The binder, a nanobody, covers a patch of loops and strands where hydrophobic side chains lie among charged ones. This surface belongs to an Fe2OG dioxygenase domain-containing protein from Bacteroidota.

Target sequence: MNSFFSEDNWINWVDALSENHYVVIDNILPTEVLHDLKSSFDERVQEEQLRKAAIGTLNQKHVDRSIRGDEILWLDQNIADRRIRTFFDLADEIKQNLNRYCYLSLSGYEFHFAHYPVGTFYKRHLDQFQGRNNRLISMILYLNEDWKPEYGGQLHLFLEDGREETILPTFGRMVMFKSDVLEHEVMLTAHDRYSITGWMLYQPVGLGFLEAAPVH

Starting nanobody: QVQLQESGGGLVQAGGSLRLSCTVSGRTSSNYVMGWFRQAAGKGREFVAAMDWSFGTTYHTDSVKGRFTISKDSAKNTMYLQMNSLKPEDTAVYYCAHSDGGLRAVRPENWDNWGQGTQVTVSS

Computed backbone of the complex, before any changes:
């Protein structure tokens, strides 16, 4: 598969990203692919919970680190889960088109499954300055089926002109935004909220396994 | 800085109702979360409910779901906790709290400002 989207689509999305510093793309992947991604996520969460239960009975200090890991599960391109491959193919196309049309020197990316538990919220922050890393474009793919507005959990963007934008975490929606420009927060959620979250990297650095990833 | 004032506590019989109020004053951000905690004698502060002020999303702990309702009146800068079907186990000092953000609403350390508390006593 050489292309998910036409050149006109990419030009329009790149223009939006350049002018507004963010873009929202609905229905980024087929529904069947999105369900497969969510199923892979659910399986890995169950697997990690079993691992944590076994470790937690042996070492309290290790349990504390495992508890923080409940919110994210890093993705490795070398994992032989075909359900994830289509997402990485899309990520490759996104990287290629950002380099082509935004004249970026992106060399890699990093992604993780993210679980934002019910009753959580995350204060206003800027992604690039967390951990002083080389993250240029923040990316979120939402995996929440049948999300209602009253569930909350919105991504709230603070635009440079003083406007604010609120984005519901609906199924199959991708948000991309400039990591060094847009401050954002995640509003209180009344339901569990799932996504694939990550970054396009200027010059790849090792994955941040020792540091909690920002929540979107 | 944010200041919080609770009111509405008191003595009530089991099965009864009570409404707590929390008036918010001082400087706040445009988006914040308000919440209610309670502390029974000899225990730590326990999360009861939270509400996103701007968008109205609410979250209640399981033990009060269906009985307690968090709400607001934006014109009065006041948050409420309507408590119905009260039980002796609900006896506690109730605190309102304010946060600009945190990971888990249930954790008291994620809250920036607290009221002085109001006593609720439920008699059998």
């Amino acid at each position: 598969m050489n292309s998910f989207f036409s050149e006109d689509n990419w030009i329009n999305w790149v223009d939006a990203l350049s002018e507004n510093h963010y873009v929202v793309i609905d229905n980024i992947l087929p529904t069947e692919v999105l369900h497969d991604l969510k199923s892979s996520f659910d399986e890995r969460v169950q697997e990690e919970q079993l691992r944590k239960a076994a470790i937690g009975t042996l070492n309290q200090k290790h349990v504390d680190r495992s508890i923080r890991g409940d919110e994210i599960l890093w993705l490795d391109q070398n994992i032989a889960d075909r359900r994830i491959r289509t997402f990485f193919d899309l990520a490759d196309e996104i990287k290629q088109n950002l380099n082509r049309y935004c004249y970026l020197s992106l060399s890699g990316y990093e992604f993780h499954f993210a679980h934002y538990p019910v009753g959580t919220f995350y204060k206003r922050h800027l992604d690039q300055f967390q951990g002083r890393n080389n993250r240029l474009i923040s990316m979120i793919l939402y995996l929440n089926e049948d999300w209602k507005p009253e569930y909350g959990g919105q991504l709230h963007l603070f635009l440079e002109d003083g406007r604010e934008e609120t984005i519901l975490p609906t199924f199959g929606r991708m948000v991309m935004f400039k990591s060094d420009v847009l401050e954002h927060e995640v509003m209180l959620t009344a339901h569990d909220r799932y996504s694939i979250t990550g970054w396009m990297l200027y010059q790849p650095v090792g994955l941040g396994f020792l540091e909690a990833a920002p929540v979107h | 800085q944010v200041q919080l004032q609770e009111s509405g506590g008191g003595l009530v019989q089991a099965g009864g109702s009570l409404r707590l109020s929390c008036t918010v004053s001082g400087r706040t951000s445009s988006n914040y979360v308000m919440g209610w905690f309670r502390q029974a004698a000899g225990k730590g502060r326990e999360f009861v409910a939270a509400m996103d002020w701007s968008f109205g999303t609410t979250y209640h702990t399981d033990s009060v779901k269906g009985r307690f309702t968090i709400s607001k009146d934006s014109a009065k800068n006041t948050m409420y906790l309507q408590m119905n079907s009260l039980k002796p186990e609900d006896t506690a000092v109730y605190y309102c709290a304010h946060s600009d953000g945190g990971l888990r609403a249930v954790r008291p350390e994620n809250w920036d400002n607290w009221g002085q508390g109001t006593q609720v006593t439920v008699s059998s």

Every structure and verdict here is computed, and none comes from an experiment. Numbering runs sequentially along each chain rather than by an antibody scheme, and CDR1 to CDR3 are the nanobody's binding loops. Each step starts from the running best, and only improvements carry forward.

In CDR3, Leu103 rests against the target's Tyr122 and shares a backbone hydrogen bond with Phe121. Is L103I positive, negative, or null for predicted affinity?

Prediction: Negative, most likely. No reliable pose emerges. Isoleucine branches close to the backbone, which may disturb that bond.

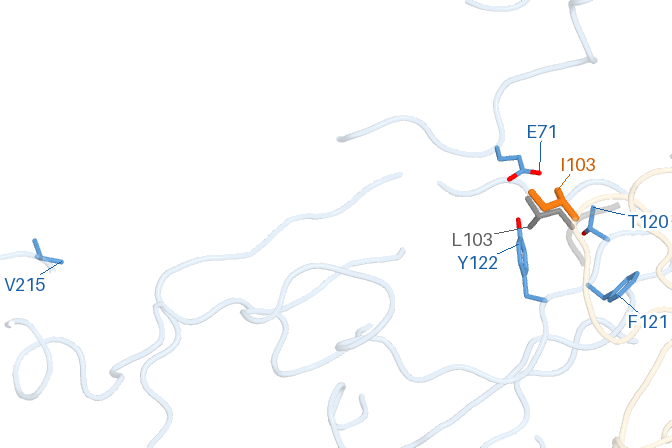
L103I, old side chain gray and new orange, with target residues including Phe121 and Tyr122 in blue. Here and below, any dashes link polar atoms that lie close in one sampled model; the text counts only contacts that most of the models share.

Asp52 in CDR2 lies against the target's Leu188. How does D52S compare with the running best?

Prediction: It probably falls far short. The binder's placement becomes uncertain. Aspartate's shape and charge may help organize CDR2.

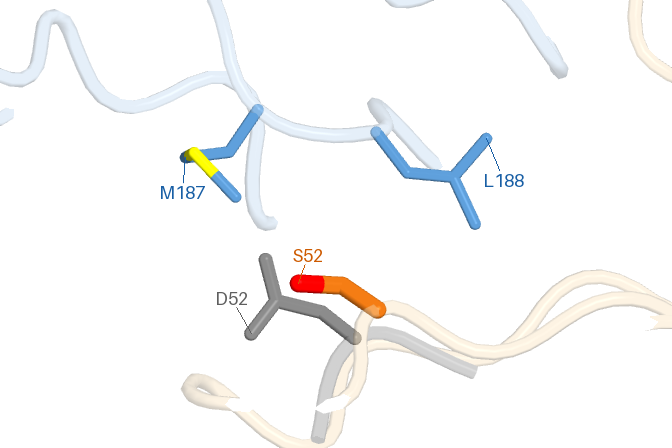
D52S beside target Met187 and Leu188.

L103N puts an amide where leucine meets the target's Phe121 and Tyr122. Gain, loss, or wash?

Prediction: Gain, and L103N carries forward. Asn103 keeps the Phe121 bond, contacts the target's Arg68 and hydrogen-bonds to its backbone, while the binder's Asn31 loses packing against target Glu185. A compact polar group seems to suit the exposed loop backbone.

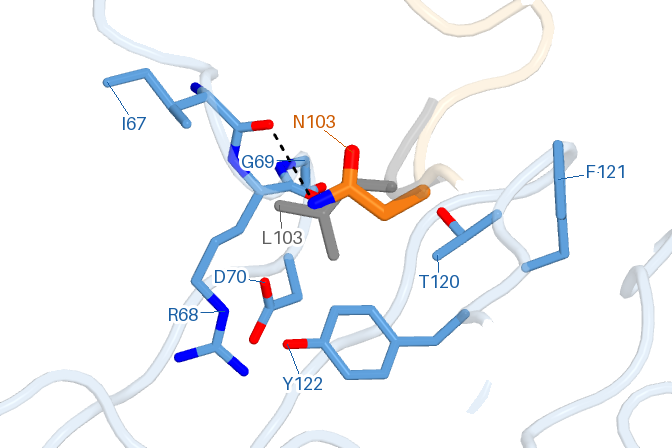
L103N with target Arg68, Gly69 and Phe121.

Asn31 in CDR1 hydrogen-bonds to target Glu185 and touches Met187, while Gly102 in CDR3 grazes target Phe121 through Lys123. How do N31Q and G102L rate?

Prediction: Strongly negative, most likely. No dependable complex forms. Either larger side chain could crowd the interface.

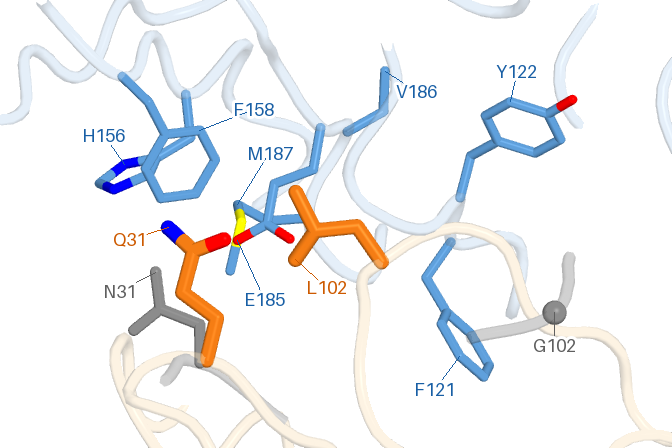
N31Q and G102L on the earlier pose, near target Phe121 and Glu185.

In CDR2, Ser54 has no lasting contact, while Phe55 leans on the target's His156, Thr166 and Met187. How do S54L and F55G fare against the running best?

Prediction: They probably outperform it by far, and both stay. Leu54 now packs against Met187, which Gly55 only brushes, and the binder's Ser30 gains a hydrogen bond to target Glu164. Leucine may cover the hydrophobic methionine more comfortably than the ring does, though neither change is tested alone.

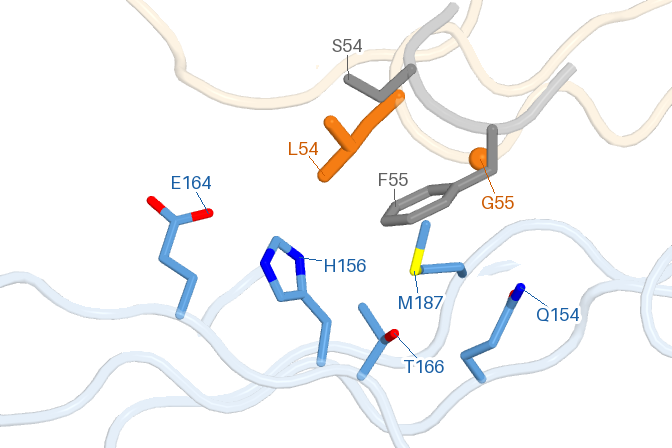
S54L and F55G with target His156, Glu164 and Met187.

The binder's Gly55 skims target Met187, Asn103 bonds to Phe121's backbone, and Arg104 in CDR3 touches target Pro117. Are G55Y, N103S and R104K a gain, loss, or wash?

Prediction: A large loss. Tyr55 hydrogen-bonds to target His156 and Thr166, Ser103 keeps the backbone bond, and Lys104 forms a salt bridge with target Glu71. However, the binder's Val33, Leu54 and Thr57 lose interactions with Leu188, Met187 and Gly152, respectively. The new bonds may come at the expense of overall fit.

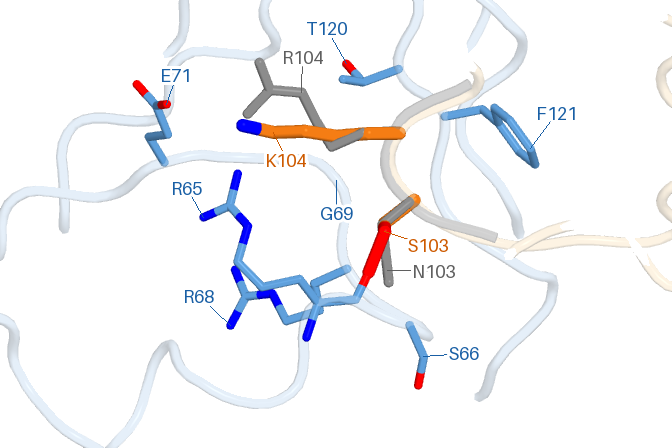
N103S and R104K with target Glu71, Thr120 and Phe121.

In CDR3, Ser99 touches the target's Phe121, while Val106 and Trp111 have no consistent target partner. Are S99T, V106S and W111Y positive, negative, or null?

Prediction: Positive, most likely, and all three are kept. Thr99 only grazes Phe121, the other two remain uninvolved, and the binder's Val33 loses touch with target Leu188. The contacts do not explain this gain.

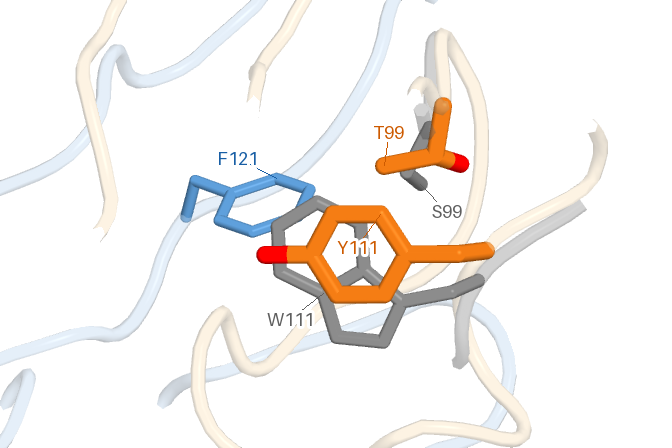
S99T and W111Y with target Phe121.

Thr57 in CDR2 hydrogen-bonds to the backbone of target Gly152 and touches Ala190. The binder's Tyr32 (CDR1) and Gly102 both brush target Lys123. How do Y32R, T57D and G102R compare with the running best?

Prediction: They probably underperform it badly. The pose is unresolved. Arginines near Lys123 could be repelled, and aspartate may be a poor substitute for threonine.

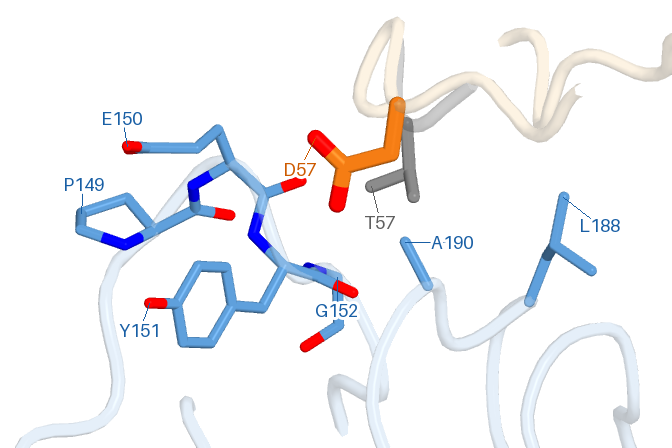
T57D on the earlier pose, near target Gly152 and Ala190.

The binder's Asn31 bonds to target Glu185, Asp52 meets Met187 and Leu188, and Gly101 in CDR3 skims Phe121 and Lys123. Gain, loss, or wash for N31Q, D52E and G101T?

Prediction: A heavy loss. No convincing placement appears. Each change adds bulk, perhaps where there is little room.

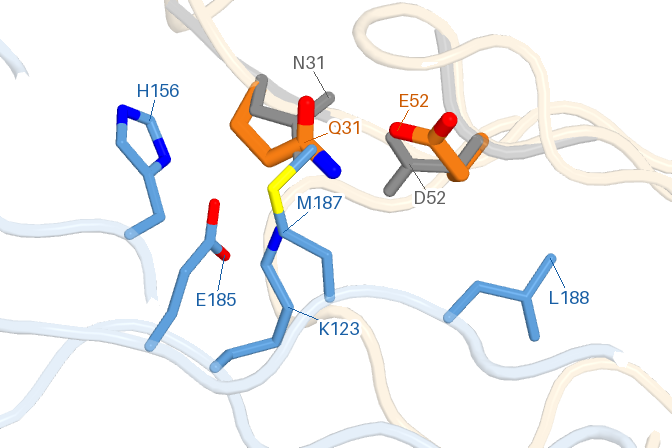
N31Q and D52E on the earlier pose, near target Glu185 and Leu188.

Val33 in CDR1 touches target Phe121, and the binder's Asn103 lies against Arg68 and Gly69. How do V33L and N103K rate for predicted affinity?

Prediction: Very negative, most likely. Leu33 reaches target Leu188 as well, while Lys103 keeps its backbone bond but trades Arg68 and Gly69 for Tyr122. The binder shifts, suggesting that the longer side chains do not fit the earlier arrangement.

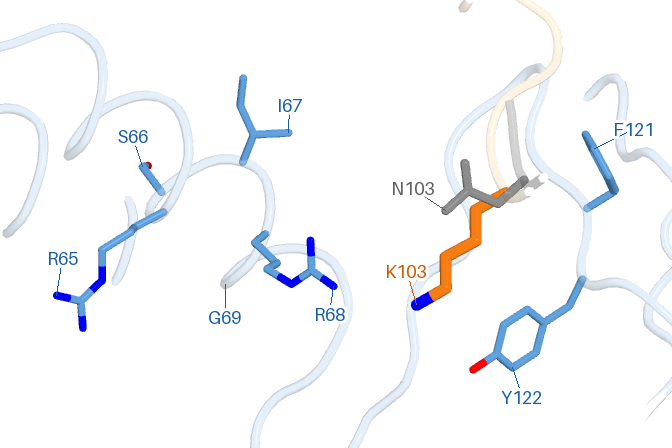
N103K with target Arg68, Gly69 and Tyr122.

Ser30 in CDR1 hydrogen-bonds to target Glu164, and the binder's Leu54 covers Met187. How do S30F and L54I measure up to the running best?

Prediction: They probably trail it by far. Phe30 touches Glu164 without bonding, Ile54 still meets Met187, and the binder's Asp52 gains a hydrogen bond to target Leu188's backbone. Depriving a carboxylate of its polar partner is a plausible cost, though isoleucine may contribute.

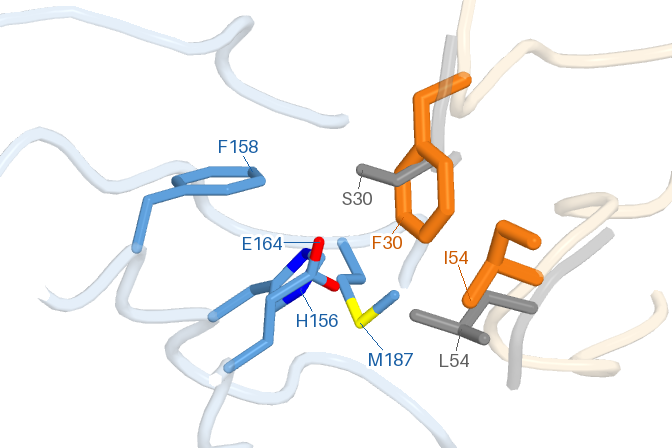
S30F and L54I with target Glu164 and Met187.

The binder's Gly102 brushes target Phe121 and Lys123, while Asn103 sits against Arg68 and Gly69. Are G102A and N103Q a gain, loss, or wash?

Prediction: A large loss. Ala102 grazes only Phe121, and Gln103 keeps the backbone bond but leaves Arg68 and Gly69. This turn may need glycine's flexibility, asparagine's length, or both.

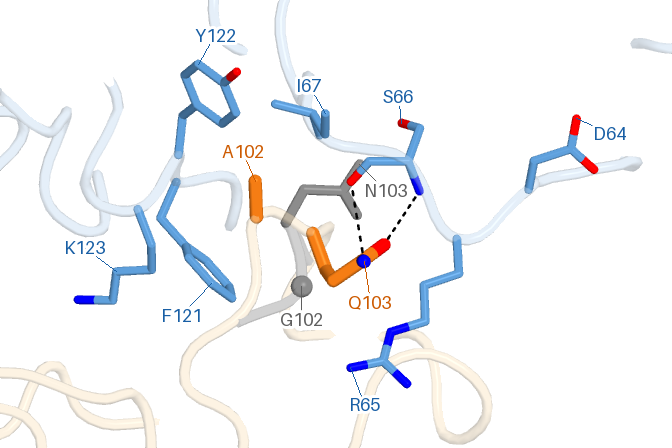
G102A and N103Q with target Ile67, Phe121 and Lys123.

The binder's Thr57 nestles against target Gly152 and Ala190, bonding to the glycine's backbone. Is T57M positive, negative, or null?

Prediction: Strongly negative, most likely. Met57 adds contact with target Leu188 and Thr189 but loses the hydrogen bond. The hydroxyl appears to matter more than extra packing.

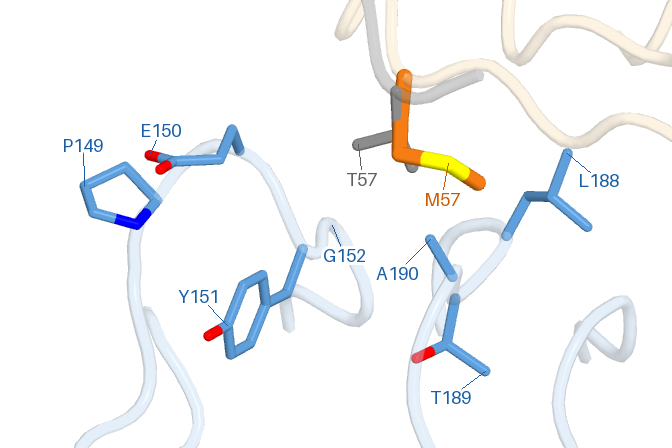
T57M with target Gly152, Leu188 and Ala190.

Tyr59 in CDR2 lies over target Val118 and Gly119, while the binder's Ser30 bonds to Glu164 and Asn103 meets Arg68 and Gly69. How do S30N, Y59K and N103A compare with the running best?

Prediction: They probably do much worse. The binder has no clear position. Several contact sites change together, so the cause is ambiguous.

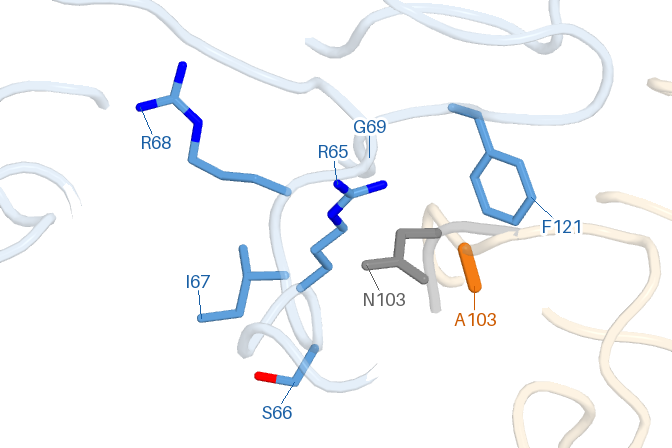
N103A on the earlier pose, near target Arg68 and Gly69.

The binder's Asp52 adjoins the target's hydrophobic Met187 and Leu188. Is D52I a gain, loss, or wash?

Prediction: A steep loss. No trustworthy pose results. As with serine, this suggests a structural role for aspartate that hydrophobicity cannot replace.

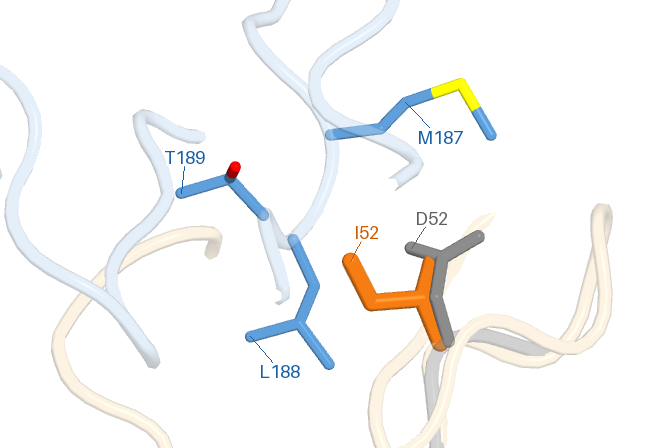
D52I on the earlier pose, near target Met187 and Leu188.

The binder's Tyr59 covers target Val118 and Gly119. How does Y59R rate for predicted affinity?

Prediction: Sharply negative, most likely. The placement is again uncertain, as in the lysine-containing variant. A flat ring probably suits this loop better than a flexible, charged chain.

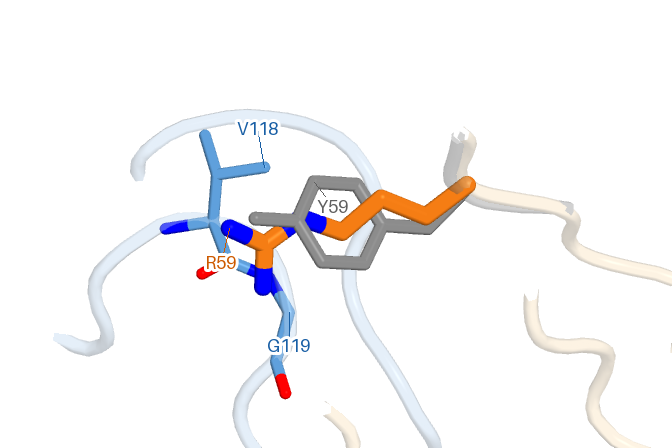
Y59R on the earlier pose, near target Val118 and Gly119.

The binder's Asn31 hydrogen-bonds to target Glu185. How does N31F fare against the running best?

Prediction: It probably lags far behind. Phe31 contacts target Phe121, Glu185 and Met187, but that apparently cannot repay the lost bond.

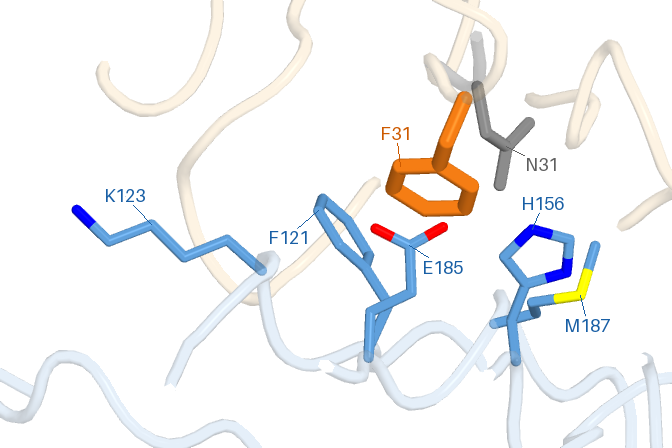
N31F with target Phe121, Glu185 and Met187.

N31R replaces the same partner of Glu185, and G101Q enlarges a residue that skims target Phe121 and Lys123. Gain, loss, or wash?

Prediction: Loss. Arg31 forms a salt bridge with Glu185, makes a backbone hydrogen bond to Lys123 and packs against target His156, Phe158 and Met187. Gln101 remains marginal. These richer contacts leave the decline unexplained.

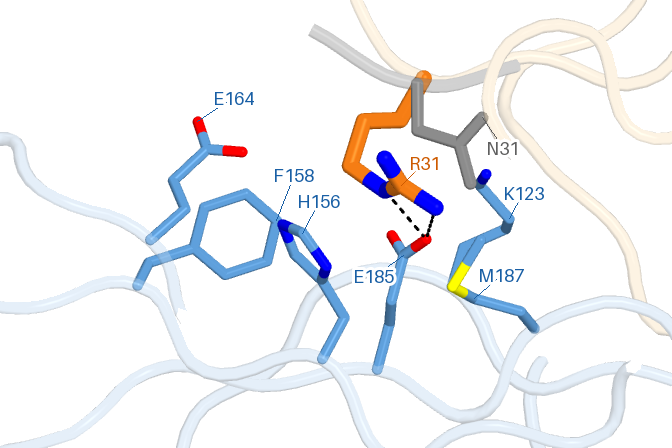
N31R with target Lys123, Phe158 and Glu185.

The best design overall carries S54L, F55G, S99T, L103N, V106S and W111Y. It is predicted to be far better than the start, with a confidently modelled interface.

Final nanobody: QVQLQESGGGLVQAGGSLRLSCTVSGRTSSNYVMGWFRQAAGKGREFVAAMDWLGGTTYHTDSVKGRFTISKDSAKNTMYLQMNSLKPEDTAVYYCAHTDGGNRASRPENYDNWGQGTQVTVSS

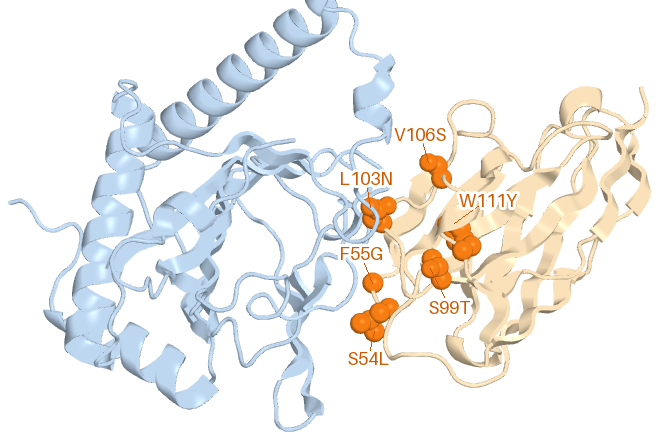
The final complex, target pale blue and binder pale orange, with side chains that differ from the start as orange spheres.

What does this target want from a binder?

The predictions favor compact polar side chains facing its acids and exposed backbone: Ser30 for the target's Glu164, Asn31 for Glu185, Thr57 for Gly152, and Asn103 for Arg68 and Gly69. In CDR3, Asn103 and Ala105 also pair backbone to backbone with target Phe121 and Gly119, and Arg104 rests on target Thr120.

For packing, they favor the binder's Val33 against Phe121, aromatic Tyr59 over Val118 and Gly119, Asp52 beside Met187 and Leu188, and hydrophobic Leu54 on Met187 with glycine next to it. The binder's Thr99, Ser106 and Tyr111 help as a group, for unclear reasons.

They disfavor replacing Asp52 or Tyr59 and trading hydrogen-bonding side chains for bulky hydrophobic ones. Enlarging the binder's Gly101 or Gly102 also looks risky, though it is only tried alongside other changes. On this surface, added contacts alone do not ensure a better predicted fit.